The target was CTO1 family protein C17G9.12c from Schizosaccharomyces pombe.

Target sequence: MLYIVDFDETITTYDTIHLLAEAVNKPEEWSVISDKYWQEYLAWREALPHSTTLTSYLPLLGGSRYLEEASIKRIEKSQYFSGLSEGALDNIVQLITLRAGFVEFINALVPDLRVSKTIFHVLSVNWSARVIEQTLLHHTDLTADLLCVHANDFDFDTSTNTTNGRILARNASSLLMNSTDKVREFRRIVQTDAVSSPLNVVYIGDSPTDFGCLQISPISILMRSNQKYYDILSRFEDVQLVDISEFPVQKAVPGKKIIYTCSDWCAIQKAFLA

Starting nanobody, numbered sequentially along the chain: EVQLVESGGGLVQPGGSLRLSCAASGFTVSSNYMSWVRQAPGKGLEWIGRIYSSGSTSYNPSLKSLVTISRDNSKNTLYLQMNSLRAEDTATYYCARSQWYRTGSDYWGQGTTVTVSS

In silico complex, binder last:
């Protein structure tokens, strides 16, 4: 089984990227950057047409790229993230809590990960692949050789051993900012790994940035972090939501993508690792 | 389950004041960026302001002297204080859990209507 898994609110109990901004502790500077993004986002959101299918919704989500790029450029120009130490990033790791059952699930996979019977990747729009890695290494039996994180990361100045204010892609062809970027990197992961069939690939995510990967993965799981995201998917004519306890469904409705749903990792472990 | 429920709207006279509430459940207000946004009849969305997880606030410059955002973490509730209300402040007022790097992950309440009329 090839696992490709989102981080924020899928592995973690809540969104962690705002913790990165708080570690800098310059709230007035941050509000200038963040408010500009929010104003641009509101204008973009207001202009979105109604969509009745996931297939038509995904290109609309991809249309946000220009405002995501503008936000990253503002962050870099301001040097907001310059000067963070490894210790400051480690303090963020200590604030992160994991969703119920994840530690048990991943530790149960470790024997198969060591012999390459299963493969585990994290795919995230987060800005610190380092914080993702350290969180997983700290809380689980994973070792660095068993884990691959595809995300953005802070670049380090080696002379000061602190961040230099740039945000770069890590284990990805370019920055990961939206659903379209996640689909691009999902396809790259699948192409580069020794996977014998599409049924060996599972994607697990919680939010609209995952919806592209949920559409194209052979096995798709929505972690129910938020009823709004479930409700969005449930209204699409080309989606069938099915509780993970019914895995595997023997016959899909023609023209509908099956997306399994669960509230924790205990349910995934019961379905896949029985 | 994530829910945002706005309340405190209604009819108010010009020059009056009003405090709107937004009760949140299914997540912690103080761990998120929260926003107030309004929509006047036949108009687009207008950002009012935000409160950050730190407790810092920021406002639309055109409204800054008229509004104050606050929260009560023990009640998991967000507030909007509005003063010196004018007819042009007639709108539906929404609270939102705002995100900015995960497109489509914003969450909105149903809104509460404020009518400013003599």
């Amino acid at each position: 089984m090839l696992y490709i898994v989102d981080f924020d609110e899928t592995i973690t109990t809540y969104d962690t990227i705002h913790l990165l901004a708080e570690a800098v502790n310059k709230p007035e500077e941050w509000s200038v950057i963040s408010d500009k993004y929010w104003q641009e986002y509101l204008a973009w959101r207001e202009a979105l047409p109604h969509s009745t299918t996931l297939t038509s919704y995904l290109p609309l989500l991809g249309g946000s790229r220009y405002l995501e790029e503008a936000s990253i450029k503002r962050i870099e120009k301001s040097q907001y993230f310059s000067g963070l130490s490894e210790g400051a990033l480690d303090n963020i790791v200590q604030l992160i809590t994991l969703r119920a059952g994840f530690v048990e699930f991943i530790n149960a996979l470790v024997p198969d990960l060591r012999v390459s019977k299963t493969i585990f990747h994290v795919l995230s729009v987060n800005w610190s692949a380092r914080v993702i890695e350290q969180t997983l290494l700290h809380h689980t039996d994973l070792t660095a050789d068993l884990l691959c994180v595809h995300a953005n990361d802070f670049d380090f100045d080696t002379s000061t051993n602190t961040t230099n204010g740039r945000i770069l892609a890590r284990n990805a062809s370019s920055l990961l900012m939206n659903s379209t970027d996640k689909v691009r990197e999902f396809r790259r992961i699948v192409q580069t790994d020794a996977v014998s069939s599409p049924l060996n690939v599972v994607y697990i995510g919680d939010s609209p940035t995952d919806f592209g990967c949920l559409q194209i993965s052979p096995i798709s799981i929505l972690m129910r972090s938020n009823q709004k995201y479930y409700d969005i998917l449930s209204r699409f004519e080309d989606v069938q939501l099915v509780d993970i306890s019914e895995f595997p469904v023997q016959k899909a409705v023609p023209g509908k993508k099956i997306i399994y749903t669960c509230s924790d990792w205990c349910a995934i472990q019961k379905a896949f690792l029985a | 389950e994530v829910q945002l429920v706005e309340s405190g709207g209604g009819l108010v006279q010009p020059g009056g004041s009003l405090r709107l509430s937004c009760a949140a459940s299914g997540f912690t207000v103080s761990s998120n960026y929260m926003s107030w946004v309004r929509q006047a009849p036949g108009k687009g969305l207008e950002w009012i302001g935000r409160i950050y997880s730190s407790g810092s606030t920021s406002y639309n410059p055109s409204l800054k002297s008229l509004v104050t955002i606050s929260r009560d973490n023990s009640k998991n509730t967000l507030y909007l204080q509005m003063n010196s209300l004018r007819a042009e402040d007639t709108a539906t007022y929404y609270c939102a859990r705002s995100q900015w790097y995960r497109t489509g992950s914003d969450y909105w309440g149903q809104g509460t209507t404020v009518t400013v009329s003599s």

All structures here were computer models, and every effect on binding was predicted from them rather than measured.

The first variant was Asn32His/Ser53Thr/Gln99His. In the binder, Asn32 of CDR1 had no steady target contact, Ser53 of CDR2 hydrogen-bonded to target Glu22, and Gln99 of CDR3 grazed target Asp15. The predicted result was a large loss of binding relative to the starting nanobody, which remained the working design. The variant could not be placed reliably on the target, so no contacts explained the loss, and no single mutation could be blamed.

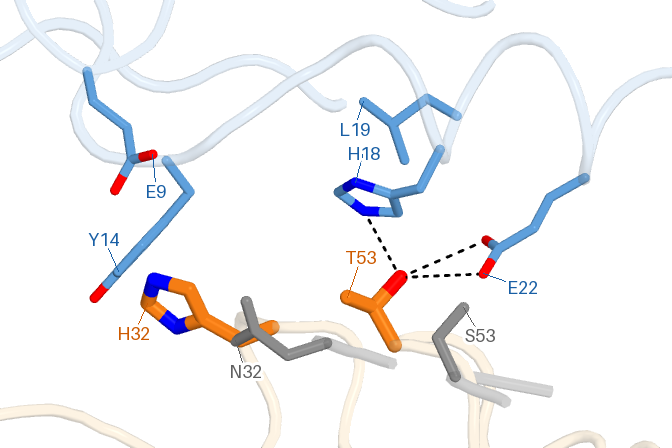
Ser53Thr and Asn32His are shown with old side chains in gray, new ones in orange, and target residues, including His18 and Glu22, in blue. Dashes in these pictures mark polar contacts in a single prediction; only those that persist from model to model count as bonds in the text.

Ser53Thr/Thr103Tyr paired the same CDR2 mutation with one in CDR3, where Thr103 packed against target Trp44 and Ser64 and hydrogen-bonded to Ser64 and Glu68. The computed effect was probably unfavorable, and the variant was set aside. Thr53 kept the bond to target Glu22, but Tyr103 lay against target Asn178 and Thr209, suggesting that the ring was too large for the threonine's niche.

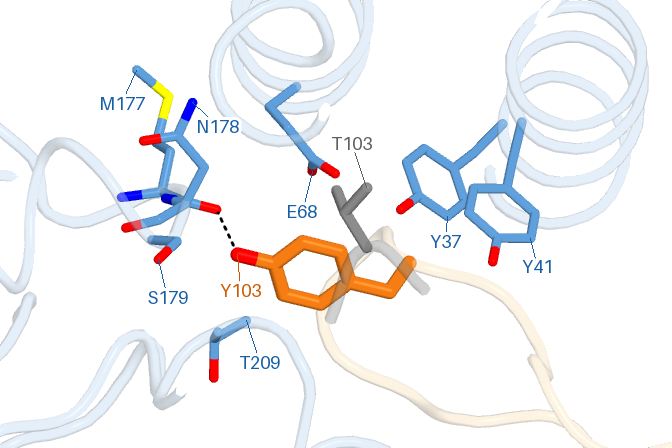
Thr103Tyr is shown with target Tyr41, Glu68, Asn178 and Thr209.

Ser53Thr/Thr103Ser instead removed a methyl group from binder position 103, keeping the hydroxyl that suited target Ser64 and Glu68. Predicted binding was essentially unaffected, and the working design stood. Ser103 held both hydrogen bonds, added one to target Tyr37, and touched target Tyr41 and Trp44. A small polar residue apparently filled much the same role with or without the methyl.

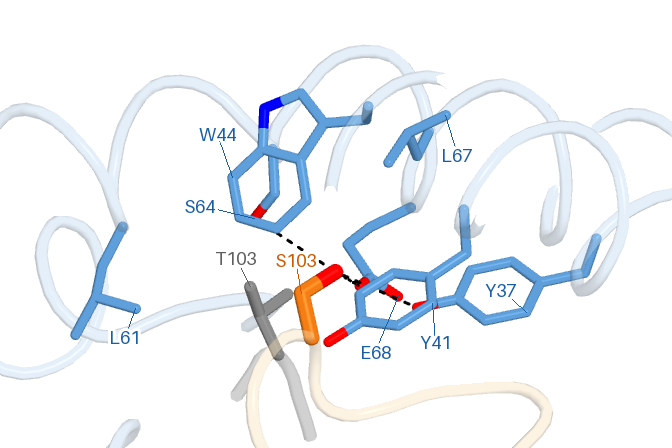
Thr103Ser is shown with target Tyr37, Tyr41, Trp44, Ser64 and Glu68.

Ser53Thr/Ser105Lys altered a CDR3 serine whose backbone hydrogen-bonded to target Tyr229. Carrying this pair, the binder was predicted to be severely impaired, and neither mutation was kept. No dependable bound structure emerged. A long, charged side chain may have been hard to accommodate where the loop's backbone met the target.

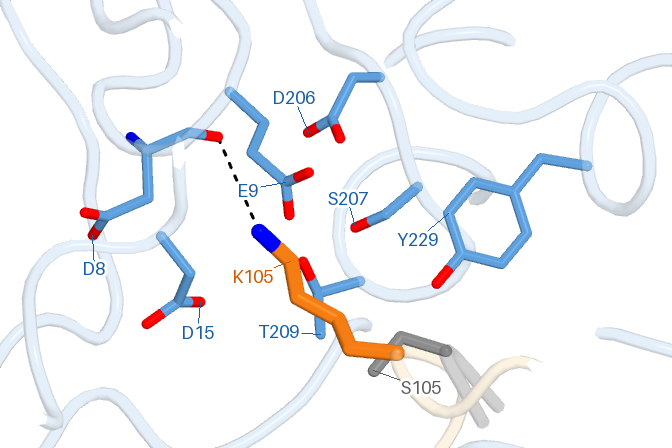
Ser105Lys is shown with target Asp206, Ser207, Thr209 and Tyr229.

Ser53Thr/Thr103Val preserved the branched shape of binder residue 103 while removing the hydroxyl available to target Ser64 and Glu68. Following these mutations, the modelled complex was slightly more stable, and the variant became the working design. Val103 nestled against target Tyr41, Trp44 and Ser64, while Thr53 still bonded to target Glu22. Nonpolar contact with the rings may have offset the lost hydrogen bonds, although neither mutation was tested alone.

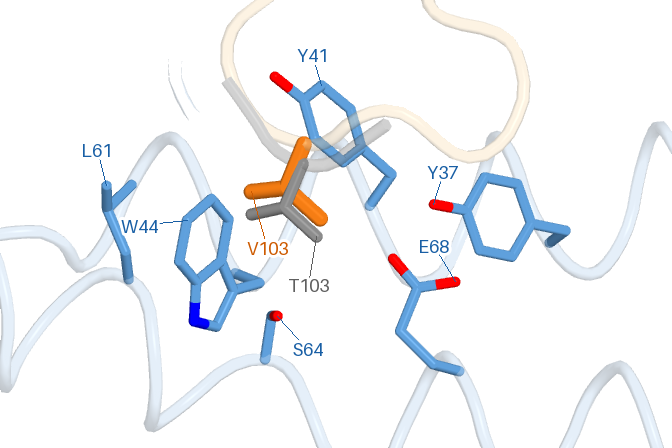
Thr103Val is shown with target Tyr41, Trp44, Ser64 and Glu68.

Val103Thr/Ser105Ala returned the hydroxyl to that niche and removed one from binder Ser105, which rested on target Tyr229. Together they gave a predicted affinity that was roughly conserved, so the working design stayed. Thr103 regained the bonds to target Ser64 and Glu68, and Ala105 retained both the packing and the backbone bond to target Tyr229. The serine's hydroxyl thus seemed dispensable, as would be expected for a bond made by the main chain.

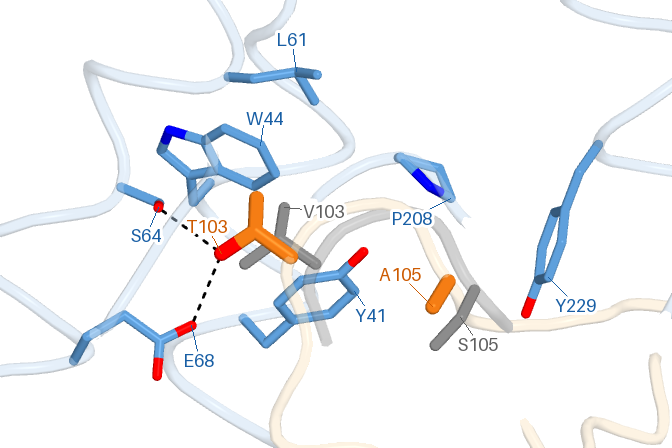
Val103Thr/Ser105Ala is shown with target Trp44, Ser64, Glu68 and Tyr229.

Val103Met lengthened the binder side chain lying against target Tyr41, Trp44 and Ser64. The result was a large loss in predicted binding, and valine was retained. The model settled on no trustworthy arrangement of the complex. Taken with the tyrosine variant, this suggested that the niche required a compact residue and that hydrophobicity alone was insufficient.

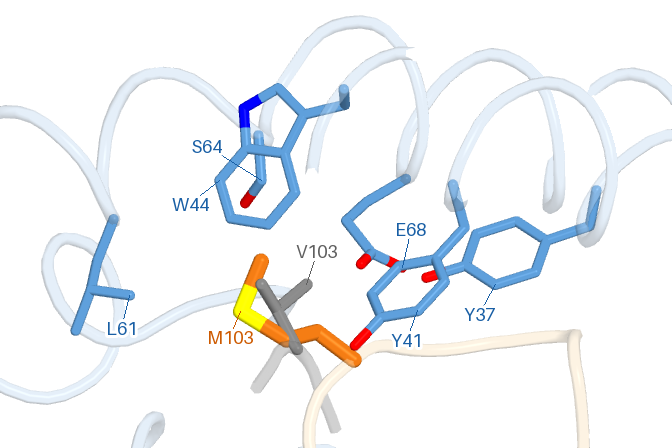
Val103Met is shown with target Tyr41, Trp44, Leu61 and Ser64.

Gln99Pro/Val103Thr again exchanged the valine in that niche, and also replaced binder Gln99, which by then hydrogen-bonded to target Tyr37 and leaned on Tyr41. The computed effect was slightly favorable, and both mutations entered the working design. Pro99 packed against target Trp38 and Tyr41, while Thr103 combined the valine's packing with hydrogen bonds to target Ser64 and Glu68. Proline's nonpolar ring may have suited the aromatic surface, but its contribution was not isolated.

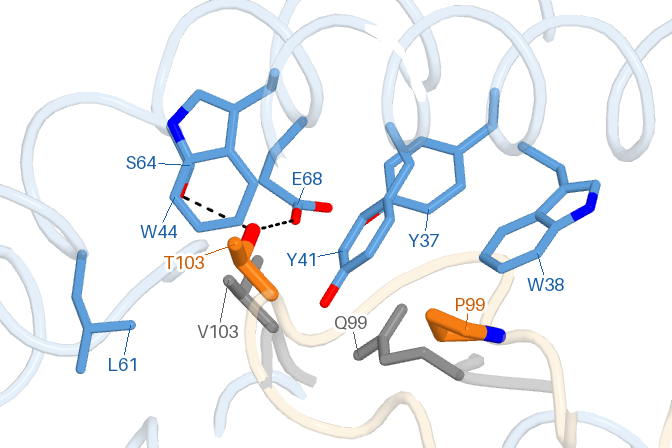
Gln99Pro/Val103Thr is shown with target Trp38, Tyr41, Ser64 and Glu68.

Pro99Gly removed the ring that touched target Trp38 and Tyr41. Predicted binding improved, and glycine was carried forward. Gly99 made no lasting contact itself, but binder Tyr101 now met target Trp127, and binder Arg102 gained packing on target Asp8 and a salt bridge to Asp206. Some contacts were lost, including the bond from Tyr101 to target Asp15. Glycine permits backbone angles that proline forbids, and this freedom plausibly let the neighboring residues settle more favorably.

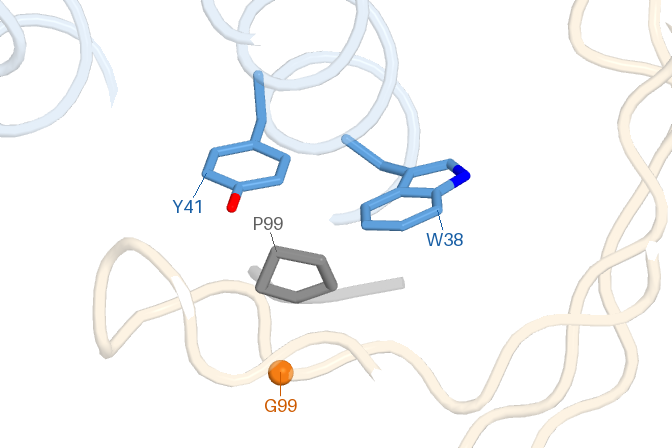
Pro99Gly is shown with target Trp38 and Tyr41.

Gly99Gln/Trp100Tyr/Tyr101Trp changed three consecutive CDR3 residues, of which only Tyr101 had a steady partner, target Trp127. With these mutations, the binder was about unchanged in predicted binding, and the working design was kept. Gln99 touched target Asp15, and Trp101 met target Ile17 and Trp127. Tyr100 packed against target Trp30, Ser34, Tyr37 and Trp127 and hydrogen-bonded to Ser71. These additions may have been offset by the loss of glycine's flexibility or of the salt bridge from binder Arg50 to target Asp35.

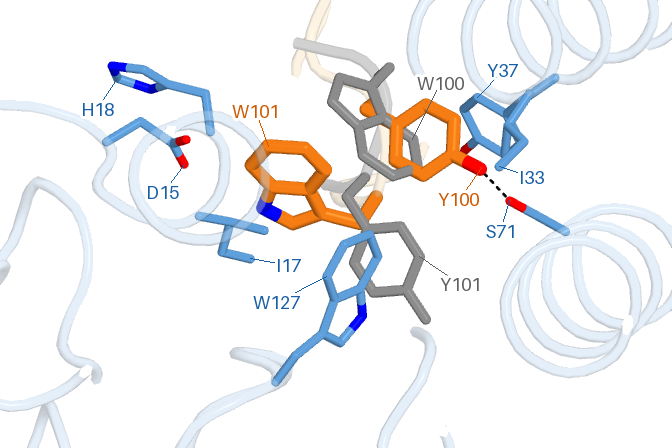
Trp100Tyr and Tyr101Trp are shown with target Ile17, Tyr37, Ser71 and Trp127.

Gly99Met put a long side chain at a binder position that had no regular target contact. Following this mutation, the complex was predicted to be less stable, and glycine stayed. Met99 reached target Asp15, with no other change in contacts. A nonpolar group is a poor partner for a carboxylate, and either this mismatch or reduced backbone freedom could have accounted for the decline.

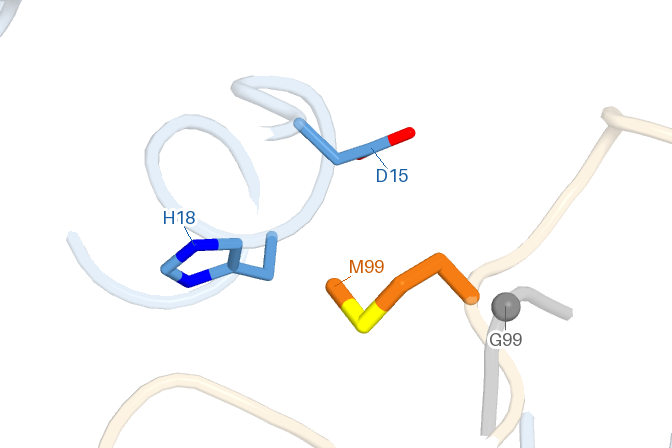
Gly99Met is shown with target Asp15 and His18.

Ser56Arg/Ser98Val/Gly99Gln replaced that glycine along with binder Ser56, which brushed target Pro27 from CDR2, and Ser98, which lay against target Trp38. Together they gave a predicted affinity that was greatly compromised, and the variant was dropped. Arg56 packed against target Pro27 and Glu28 and bonded to Ser31, Val98 stayed on target Trp38, and Gln99 bonded to target Glu9. These reasonable-looking contacts did not explain the loss.

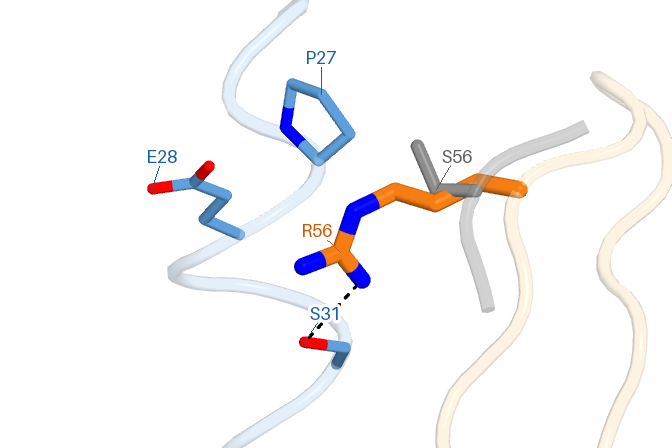
Ser56Arg is shown with target Pro27, Glu28 and Ser31.

Ser98Asp/Tyr101Ala placed a charge beside target Trp38 and removed the binder ring that touched target Trp127. The predicted result was near parity with the working design, which was retained. Asp98 still met target Trp38, and Ala101 touched target Ile17 and Trp127. Binder Arg97 gained a salt bridge to target Glu9, and binder Trp100 reached target Ile17 and Ile75, so neighbors may have compensated for the missing ring.

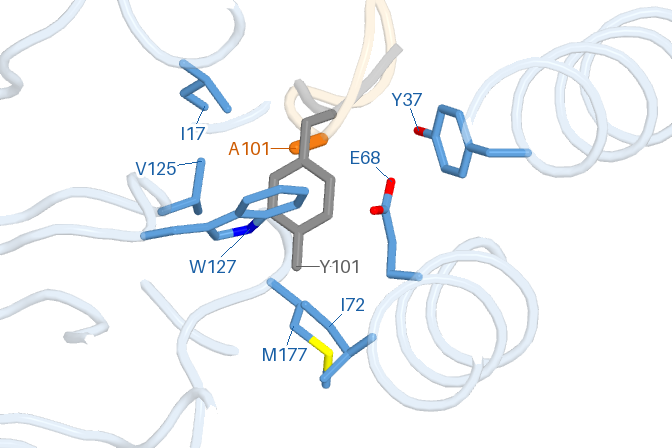
Tyr101Ala is shown with target Ile17, Val125 and Trp127.

Gly99Gln/Trp100Val changed two binder residues that lacked steady target contacts in the working design. The computed effect was unfavorable for binding, and the pair was not adopted. Gln99 touched target His18, and Val100 lay against target Tyr37, Trp38 and Tyr41. Farther away, binder Tyr33 lost its bond to target Trp30, and framework Leu45 and Trp47 lost packing on target Glu46 and Asp35, respectively. The altered loop may have shifted how the whole nanobody sat.

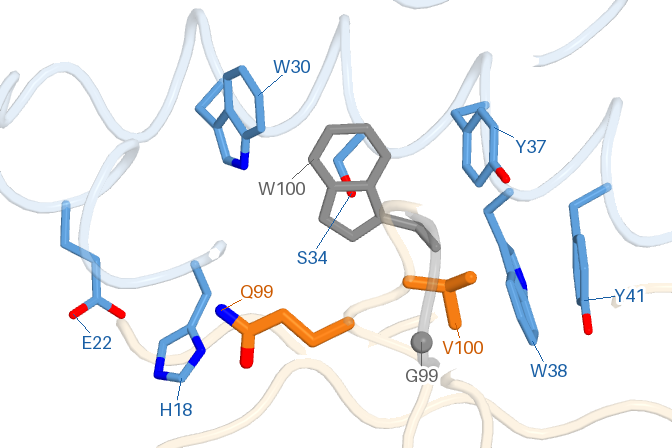
Gly99Gln/Trp100Val is shown with target His18, Tyr37, Trp38 and Tyr41.

The best design overall was the one produced by Pro99Gly. It differed from the start only by Ser53Thr/Gln99Gly, since position 103 had returned to threonine. Its interface was modelled with confidence, and its predicted binding was far better than that of the starting nanobody.

Final sequence: EVQLVESGGGLVQPGGSLRLSCAASGFTVSSNYMSWVRQAPGKGLEWIGRIYTSGSTSYNPSLKSLVTISRDNSKNTLYLQMNSLRAEDTATYYCARSGWYRTGSDYWGQGTTVTVSS

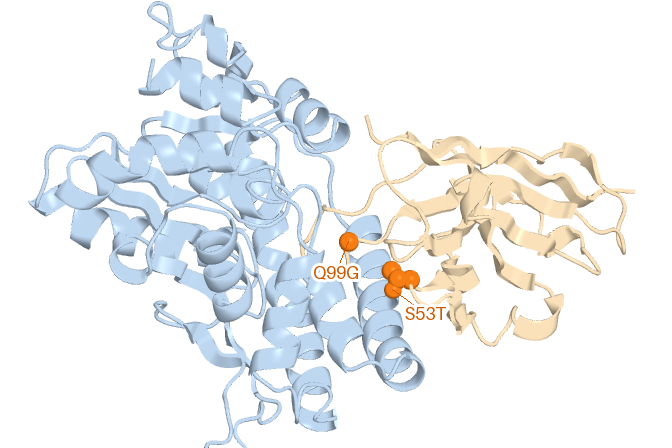
The whole final complex is shown with the target in pale blue, the binder in pale orange, and the side chains that differ from the start as orange spheres.

The predictions favored a binder that surrounded target Trp38 and Leu42 with framework Trp47 and Trp108 and offered complementary charges: Arg102 for target Glu9, Asp15 and Asp206, Asp106 for target Arg45 and Lys228, and Arg50 for target Asp35. Binder Tyr33 and Tyr52 added aromatic packing around target Trp30. These binder residues were never mutated, so their importance was inferred from contacts alone.

Among the varied binder positions, the models favored glycine at 99 and a compact residue at 103, whether threonine, valine or serine. Serine or threonine at 53 supplied a hydrogen bond to target Glu22, and serine or alanine at 105 preserved the backbone bond to target Tyr229. In combination with other mutations, position 100 accepted another aromatic residue, and 101 accepted both tryptophan and alanine. The predictions argued against methionine at 99 or 103 and, less directly, against tyrosine at 103, lysine at 105 and valine at 100. A CDR3 free to settle into place appeared to matter more than added side-chain contacts.